Side-chain swaps in a minibinder against the Mrr restriction system protein

The starting design was a helical minibinder of 82 residues, modelled against the Mrr restriction system protein of Gammaproteobacteria. All structures and binding outcomes described here came from prediction, and none was measured.

Target sequence: MLPLLKFSADGKEHTMQEAREGLAEIMGLTQEDLEERLPSGRQSTFANRVAWAKVYLTQAGVLESPKRGKFHISDRGRKVLTEGPDRNTATLTTTIVY

Starting binder: SEELREAIFMRTMEEWNEILEELAGLEDDEVMDDIIEVLFLRGDEREARRILKESGAKYVEEVVEKLAKLRKEYFRRMRALQ

Folding the sequences together gives this model.
């Protein structure tokens, strides 16, 4: 959860492709990790998890996504990074995805 | 509880992915990402239909109906936990 929020810390607008590339580097993912597929064998597990993490964090109010496929950190997201989660953002402590 | 919230999200994610991969027959990561954002995050059924039709997905109306129900159930459960 925190890696995607930390990736967004520069305050810039990012695409989903940039998020995938940045998180793979930050987390030290191997080629084997990147090649893992969902049970159907069709979609990348990592790409899917990043997409859902972005949605989860946007619903928690720590990311904003005014344009499709793009996002940036919100003011609340900046507070979470500097102060840690509070009661209103406690769901950010779960380890749903990266 | 935090554990229950996570479980509901993970199951919703898994069911969503299964519908798009198995029923709609999607193979394109970008289209999958678009549907997650357009429909789950934004609730835009019209745009989701357009994207799915343009991508060549199968059973578009049934797929959108199932995903919309799944989304509605997710938010209902999350509100109940507040």
């Amino acid at each position: 959860m925190l890696p995607l929020l930390k990736f967004s810390a520069d305050g810039k607008e990012h695409t989903m492709q940039e998020a995938r590339e940045g998180l793979a580097e930050i987390m030290g993912l191997t080629q084997e990790d990147l090649e893992e597929r969902l049970p159907s064998g069709r979609q990348s597990t990592f790409a899917n998890r990043v997409a859902w993490a972005k949605v989860y964090l946007t619903q928690a109010g720590v990311l904003e996504s005014p344009k499709r496929g793009k996002f940036h950190i919100s003011d609340r997201g900046r507070k979470v990074l500097t102060e840690g989660p509070d009661r209103n953002t406690a769901t950010l402590t779960t380890t749903i995805v990266y | 509880s935090e554990e229950l919230r996570e479980a509901i999200f993970m199951r919703t994610m898994e069911e969503w992915n299964e519908i798009l991969e198995e029923l709609a027959g999607l193979e394109d990561d970008e289209v999958m990402d678009d549907i997650i954002e357009v429909l789950f995050l934004r609730g835009d059924e019209r745009e989701a239909r357009r994207i799915l039709k343009e991508s060549g997905a199968k059973y578009v109306e049934e797929v959108v109906e199932k995903l919309a129900k799944l989304r509605k159930e997710y938010f209902r459960r999350m509100r109940a936990l507040q």

The binder sat mainly on its first two helices. Its F9, M13, W16, I36 and F40 gathered around target W52, while its N17 and E21 reached target N48 and the loop around target S40, respectively. The second helix presented acidic side chains to target R20, K54 and R68. Each mutant was made from, and compared with, the best design so far, termed the incumbent.

1. E37L replaced a second-helix glutamate that formed a salt bridge with target K54, hydrogen-bonded to target S65 and the G69 backbone, and lay against target R68. The swap left a far weaker predicted binder. Leucine retained only the contact with R68, suggesting that this site needed polar partners that a hydrocarbon could not supply.

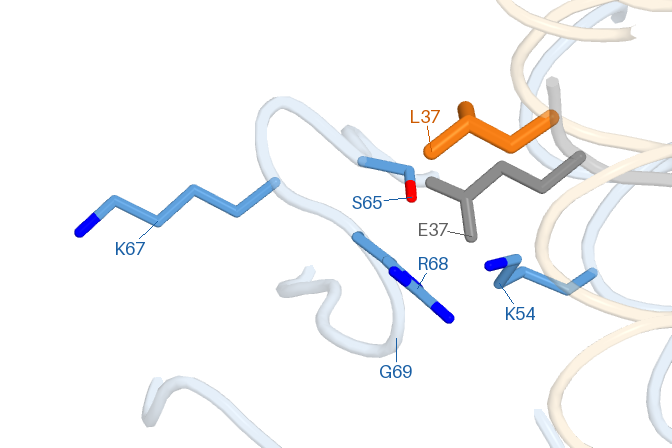
E37L beside target K54, S65, R68 and G69, with the old side chain gray, the new one orange and target residues blue. These views use one predicted model apiece and draw its polar contacts as dashes; only those that persist from model to model count as bonds in the text.

2. E37Q exchanged the same glutamate, the partner of target K54, for its neutral amide. The prediction was a regression from the incumbent. Glutamine hydrogen-bonded to target K54 and S65 but gave up the salt bridge and the bond to target G69. The milder loss than with leucine implied that polarity helped, but that the charge mattered too.

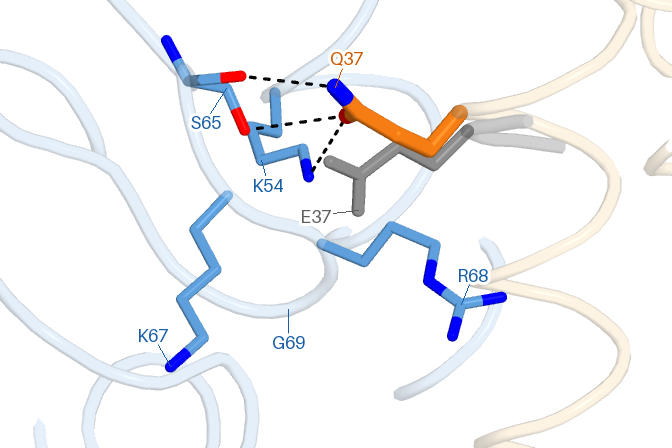
E37Q with target K54, S65, R68 and G69.

3. M13V shortened a first-helix residue resting on target W52. Versus the incumbent, the mutant was predicted to bind about equally well, and it was not retained. Valine still reached the tryptophan, so the length of methionine appeared dispensable.

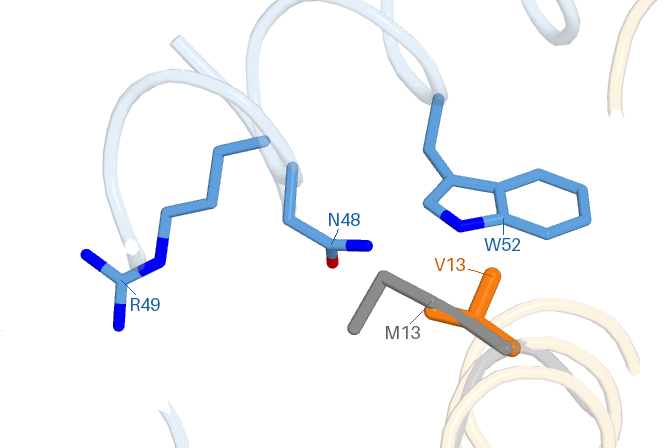
M13V with target N48, R49 and W52.

4. E21Y altered a first-helix glutamate that touched target L38 and hydrogen-bonded to target S40 and the Q43 backbone, while its own backbone bonded to target R42. Predicted engagement of the target waned. Tyrosine lay along the same loop and bonded to Q43, but the bonds to S40 and R42 disappeared. Aromatic contact was probably a poor substitute for them.

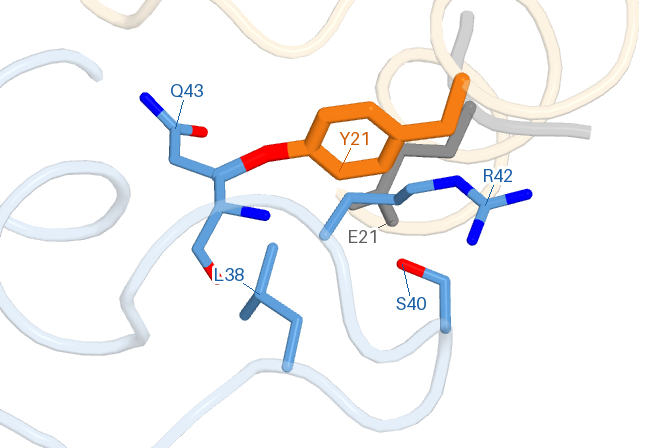
E21Y with target L38, S40, R42 and Q43.

5. F9L/I36G changed a first-helix phenylalanine contacting target W52, Y56 and I96, and a second-helix isoleucine contacting target W52 and V55. Carrying both, the binder was predicted to bind far worse than the incumbent. It could not be placed reliably on the target, so no new contacts could be assigned. Thinning the hydrophobic cover of W52 was a plausible cause, as was glycine's tendency to destabilize helices, but neither swap was isolated.

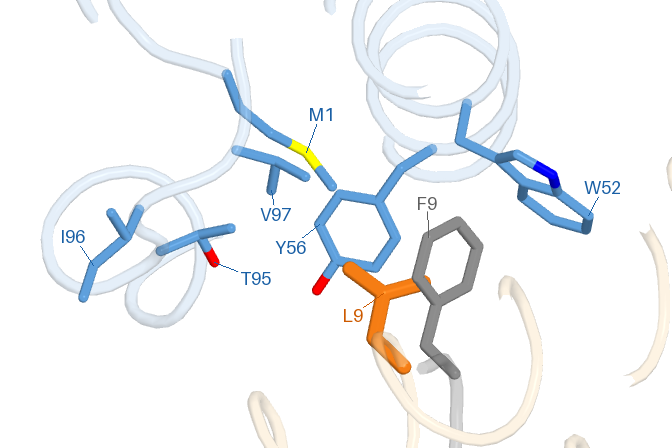
The F9L site with target W52, Y56 and I96.

6. E27R/R42S changed binder E27, a loop residue against target R42, and the binder's own R42, which hydrogen-bonded from the second helix to target S65. With these applied, binding was expected to persist essentially unchanged, and the incumbent stood. The new arginine still touched target R42, whereas the serine found no lasting partner. Its predecessor's bonds to S65 seemed expendable, unless the other swap compensated.

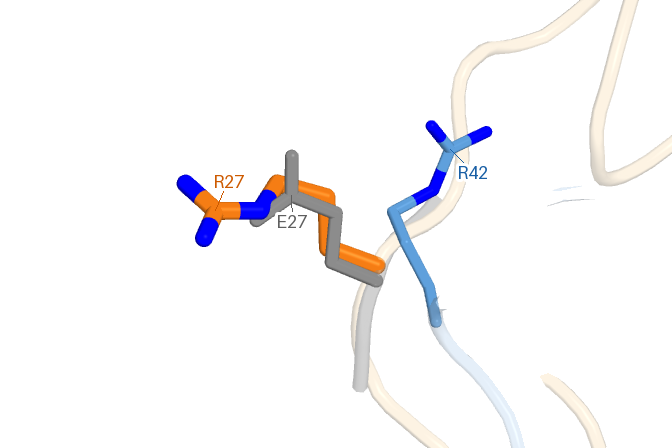
E27R with target R42.

7. N17H replaced a first-helix asparagine that touched target L38 and hydrogen-bonded to target N48 and W52. It left the binder weaker in prediction. Histidine kept these partners and added a bond to target Q43, although binder E21 lost contact with L38. The contacts did not readily explain the decline; the larger ring may have fitted less comfortably.

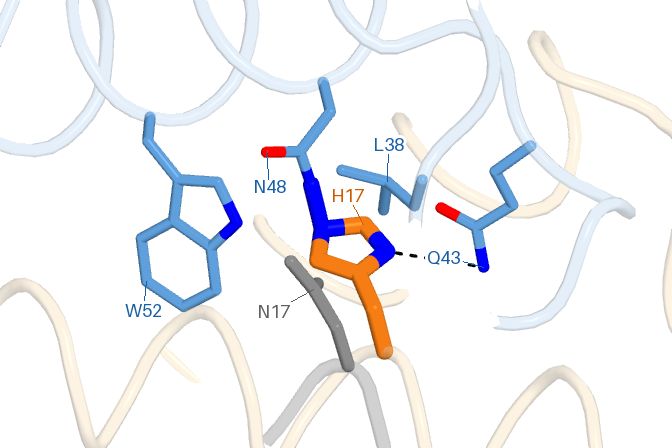
N17H with target L38, Q43, N48 and W52.

8. W16F/L41E altered a first-helix tryptophan against target W52 and a second-helix leucine against target V55 and T58. The computed result was an improvement, and this mutant became the incumbent. Phenylalanine preserved the contact with W52, while glutamate formed a salt bridge with target K54. Further acid beside that lysine offered a reasonable explanation, though the smaller aromatic ring could also have contributed.

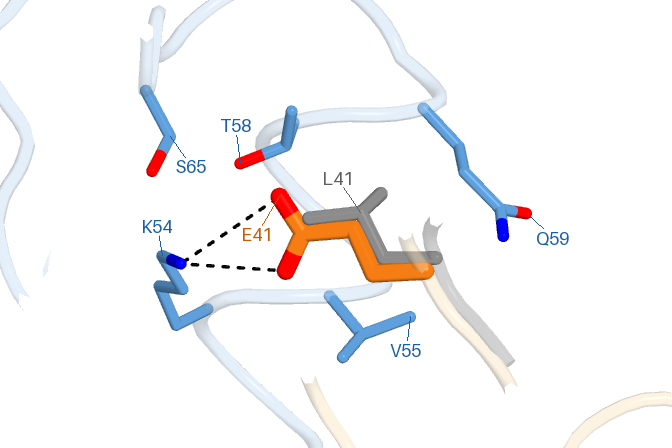
L41E with target K54, V55 and T58.

9. E27K/D29E changed the loop glutamate beside target R42 and a second-helix aspartate that hydrogen-bonded with target Q43 and the S44 backbone. Versus the incumbent, modelled binding was about equal, and neither swap was kept. Both new residues held the same partners, suggesting that this edge tolerated a reversed charge and a longer acid.

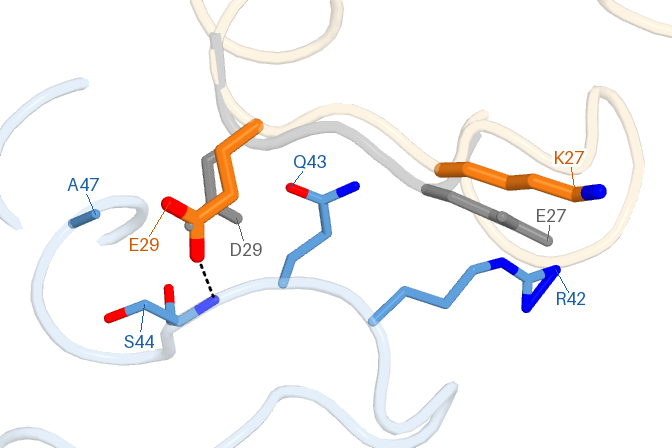
E27K and D29E with target R42, Q43, S44 and A47.

10. E6M/E41L replaced a first-helix glutamate touching target T91 and T95 and returned binder E41, paired with target K54, to leucine. Predicted engagement persisted about unchanged, so the incumbent remained. Methionine met target Y56, T94 and I96, while leucine traded the salt bridge for target V55 and T58. Either both swaps were neutral or their effects cancelled.

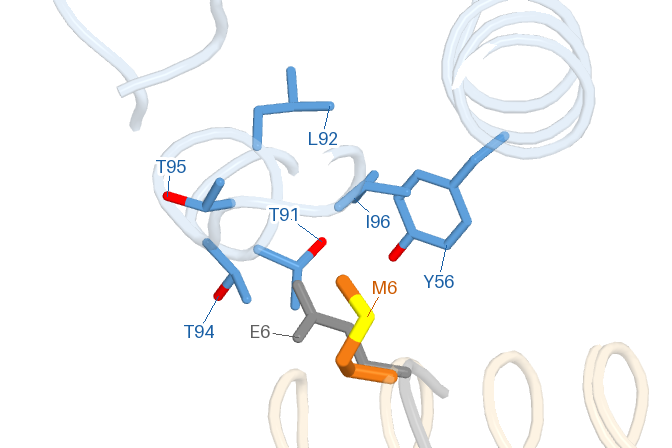
E6M with target Y56, T91, T94, T95 and I96.

11. E27R, now alone, reversed the charge of the loop residue lying against target R42. Carrying it, the binder was predicted to bind like the incumbent, which stayed. Arginine maintained the contact despite the like charge, so charge pairing apparently mattered little here.

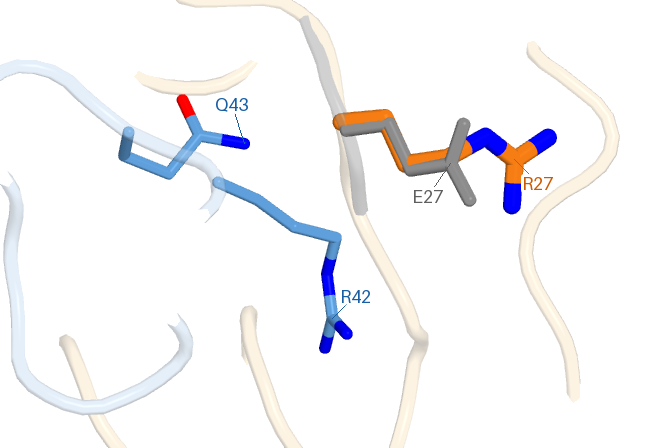
E27R with target R42 and Q43.

12. D29E/E41Q lengthened the aspartate beside target Q43 and S44 and neutralized a glutamate bridged to target K54. When both were applied, binding was expected to hold roughly steady, and neither was carried forward. Binder E29 shifted to target A47, and binder Q41 hydrogen-bonded to K54. In this pairing, a neutral polar group seemed adequate at position 41.

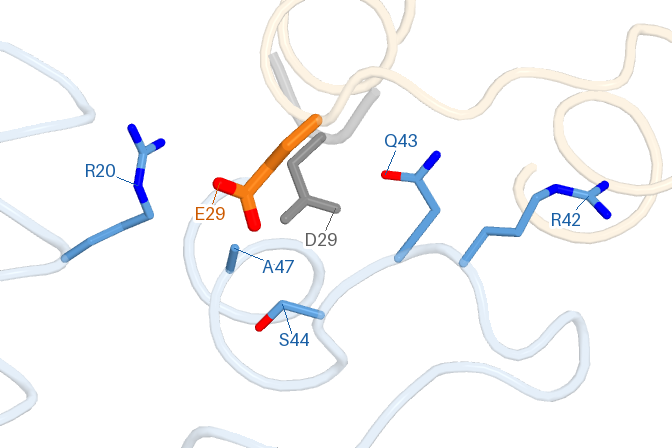
D29E with target Q43, S44 and A47.

13. N17L put a hydrocarbon of similar size in place of the amide bonded to target N48 and W52. The swap left a much weaker binder in the model. Leucine touched target L38 and N48 but could form no side-chain hydrogen bonds. Together with the histidine result, this suggested that the site required both polarity and the compact shape of asparagine.

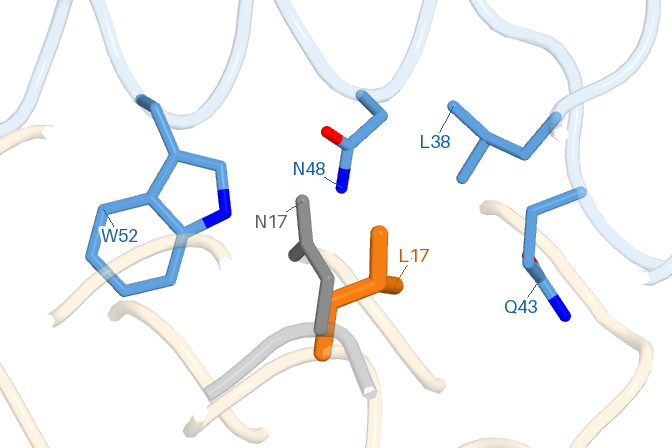
N17L with target L38, Q43, N48 and W52.

14. E27D shortened the loop acid adjoining target R42. The prediction registered no appreciable change from the incumbent, and the swap was set aside. Aspartate made the same contact, as lysine and arginine had, reinforcing the impression of a permissive position.

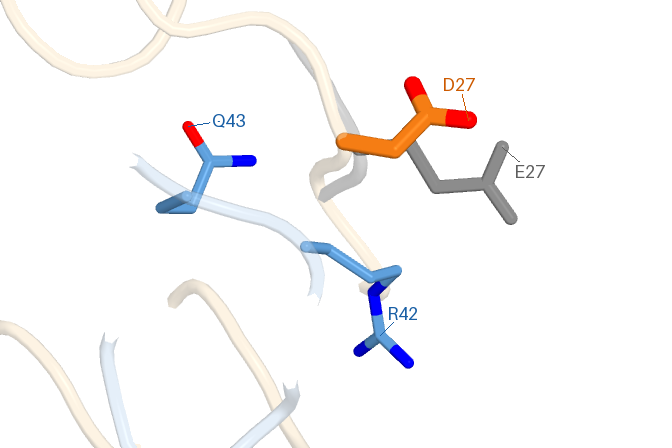
E27D with target R42 and Q43.

15. A24P/D33A changed a loop alanine with no persistent target contact and a second-helix aspartate salt-bridged to target R20. Versus the incumbent, the mutant was predicted to bind better and took its place. Proline also stayed off the target, and the new alanine only grazed target R20 and A51. Elsewhere, binder E21 gained a bond to the target S40 backbone, the binder L23 backbone bonded to target R42, and binder D29 paired with target R37. Proline may have stiffened the loop, or alanine stabilized the helix; their contributions were not separated.

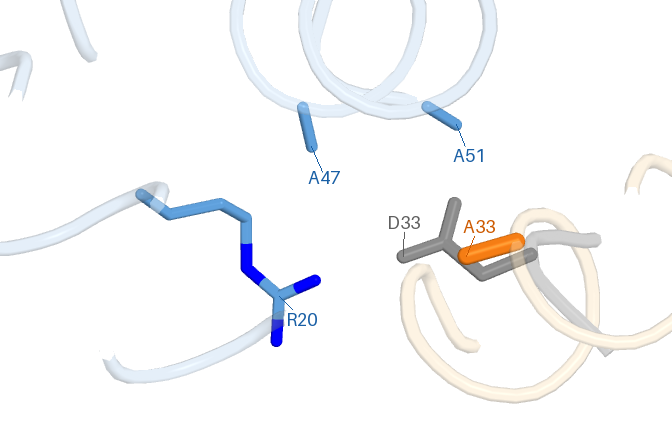
D33A with target R20, A47 and A51.

16. D29E, on its own, extended the aspartate that now bridged to target R37 and contacted target S44 and A47. Modelled engagement remained much the same, and the incumbent was kept. Glutamate preserved the salt bridge and leaned on target Q43 instead, suggesting that either acid could be accommodated.

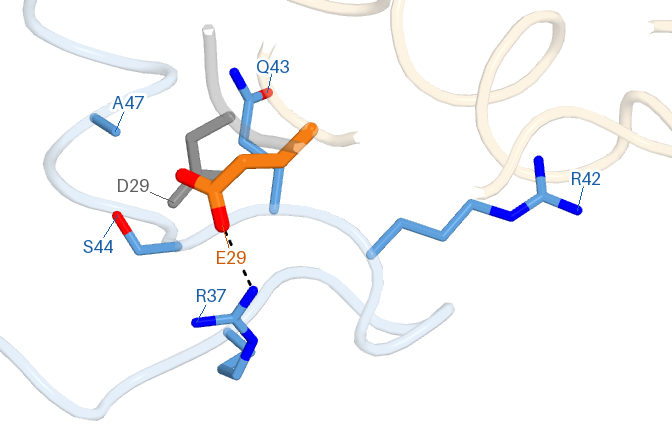
D29E with target R37, Q43, S44 and A47.

17. E6M, this time unaccompanied, replaced the first-helix glutamate resting on target T91. Carrying it, the binder was predicted to bind better and became the incumbent. Methionine kept T91 and reached target Y56, probably extending the hydrophobic patch around binder F9. This hinted that E41L had offset a gain in mutant 10, although the backgrounds differed.

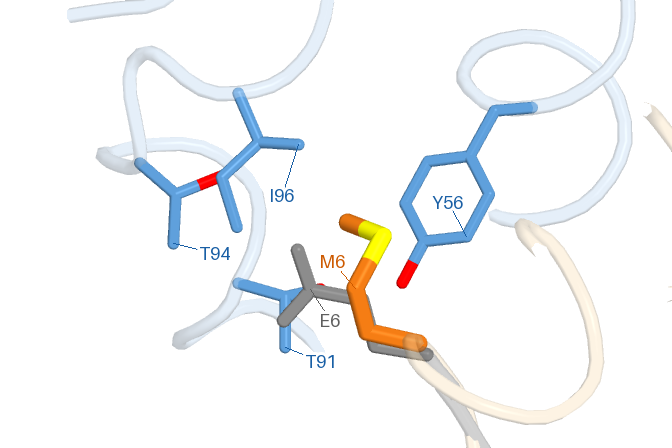
E6M with target Y56, T91, T94 and I96.

18. L20D/D34Y altered a first-helix leucine that only brushed target R42 and a second-helix aspartate that only brushed target R68. With both applied, binding was expected to weaken. Binder D20 hydrogen-bonded to target S40, and binder Y34 lay against target R68 and G69. However, binder N17 lost its bond to target W52, and binder E21 its bond to the S40 backbone. The new contacts may have displaced more valuable ones, though neither swap could be singled out.

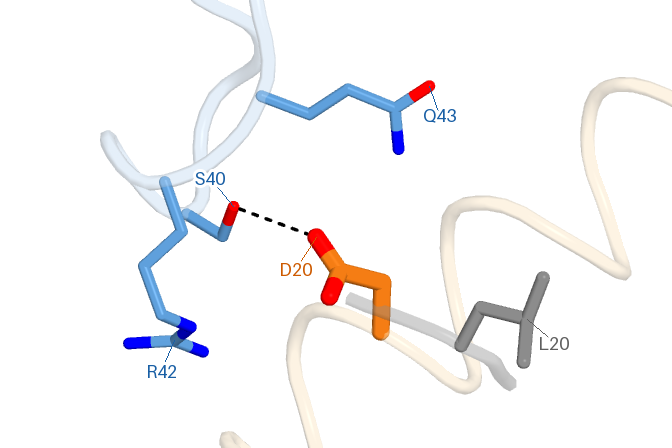
L20D with target S40, R42 and Q43.

19. A33Y enlarged the second-helix alanine that lightly touched target A51. It left a weaker predicted binder. Tyrosine spread over target Q43, A47 and N48, while binder D29 lost its hold on target S44 and the binder L26 backbone its bond to Q43. The bulky ring probably disturbed the seating of its neighbours.

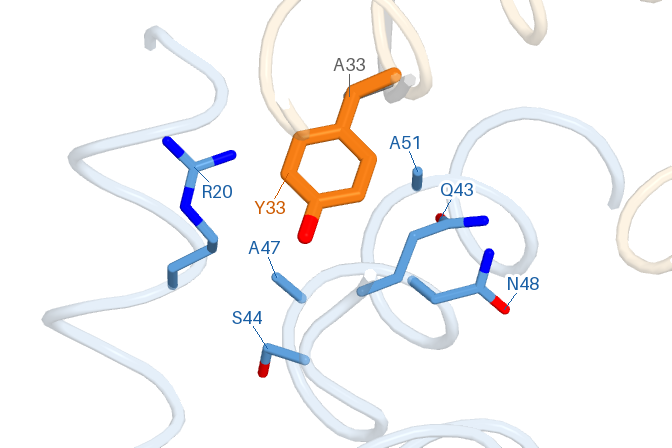
A33Y with target Q43, S44, A47, N48 and A51.

The best design overall was mutant 17, which carried E6M/W16F/A24P/D33A/L41E. It was predicted to bind far better than the starting design, and its interface was modelled with confidence.

Final binder: SEELRMAIFMRTMEEFNEILEELPGLEDDEVMADIIEVLFERGDEREARRILKESGAKYVEEVVEKLAKLRKEYFRRMRALQ

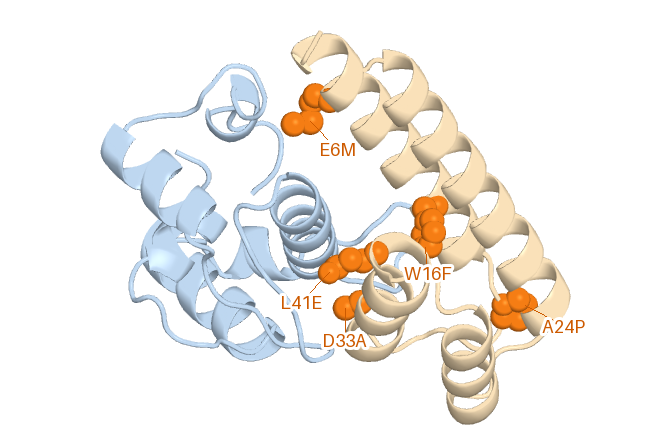
The final complex, with the target pale blue, the binder pale orange and side chains that differ from the start as orange spheres.

The predictions favored a hydrophobic face over target W52, V55 and Y56, supplied by binder F9, M13, F16, I36 and F40 and extended by methionine at position 6. Valine sufficed at 13, but shrinking 9 and 36 together was very costly. Around this face they favored specific polar residues on the binder: asparagine at 17 for target N48 and W52, glutamate at 21 for the target S40 loop, and glutamate at 37 for target K54, with glutamate or glutamine at 41 also able to reach that lysine.

Binder position 27 accepted either charge, and 29 either acid. Proline at 24 and alanine at 33 were favored as a pair. The predictions argued against leucine at 17 or 37, loss of the charge at 37, the L20D/D34Y combination, and rings at 17, 21 or 33, even where these brought new contacts.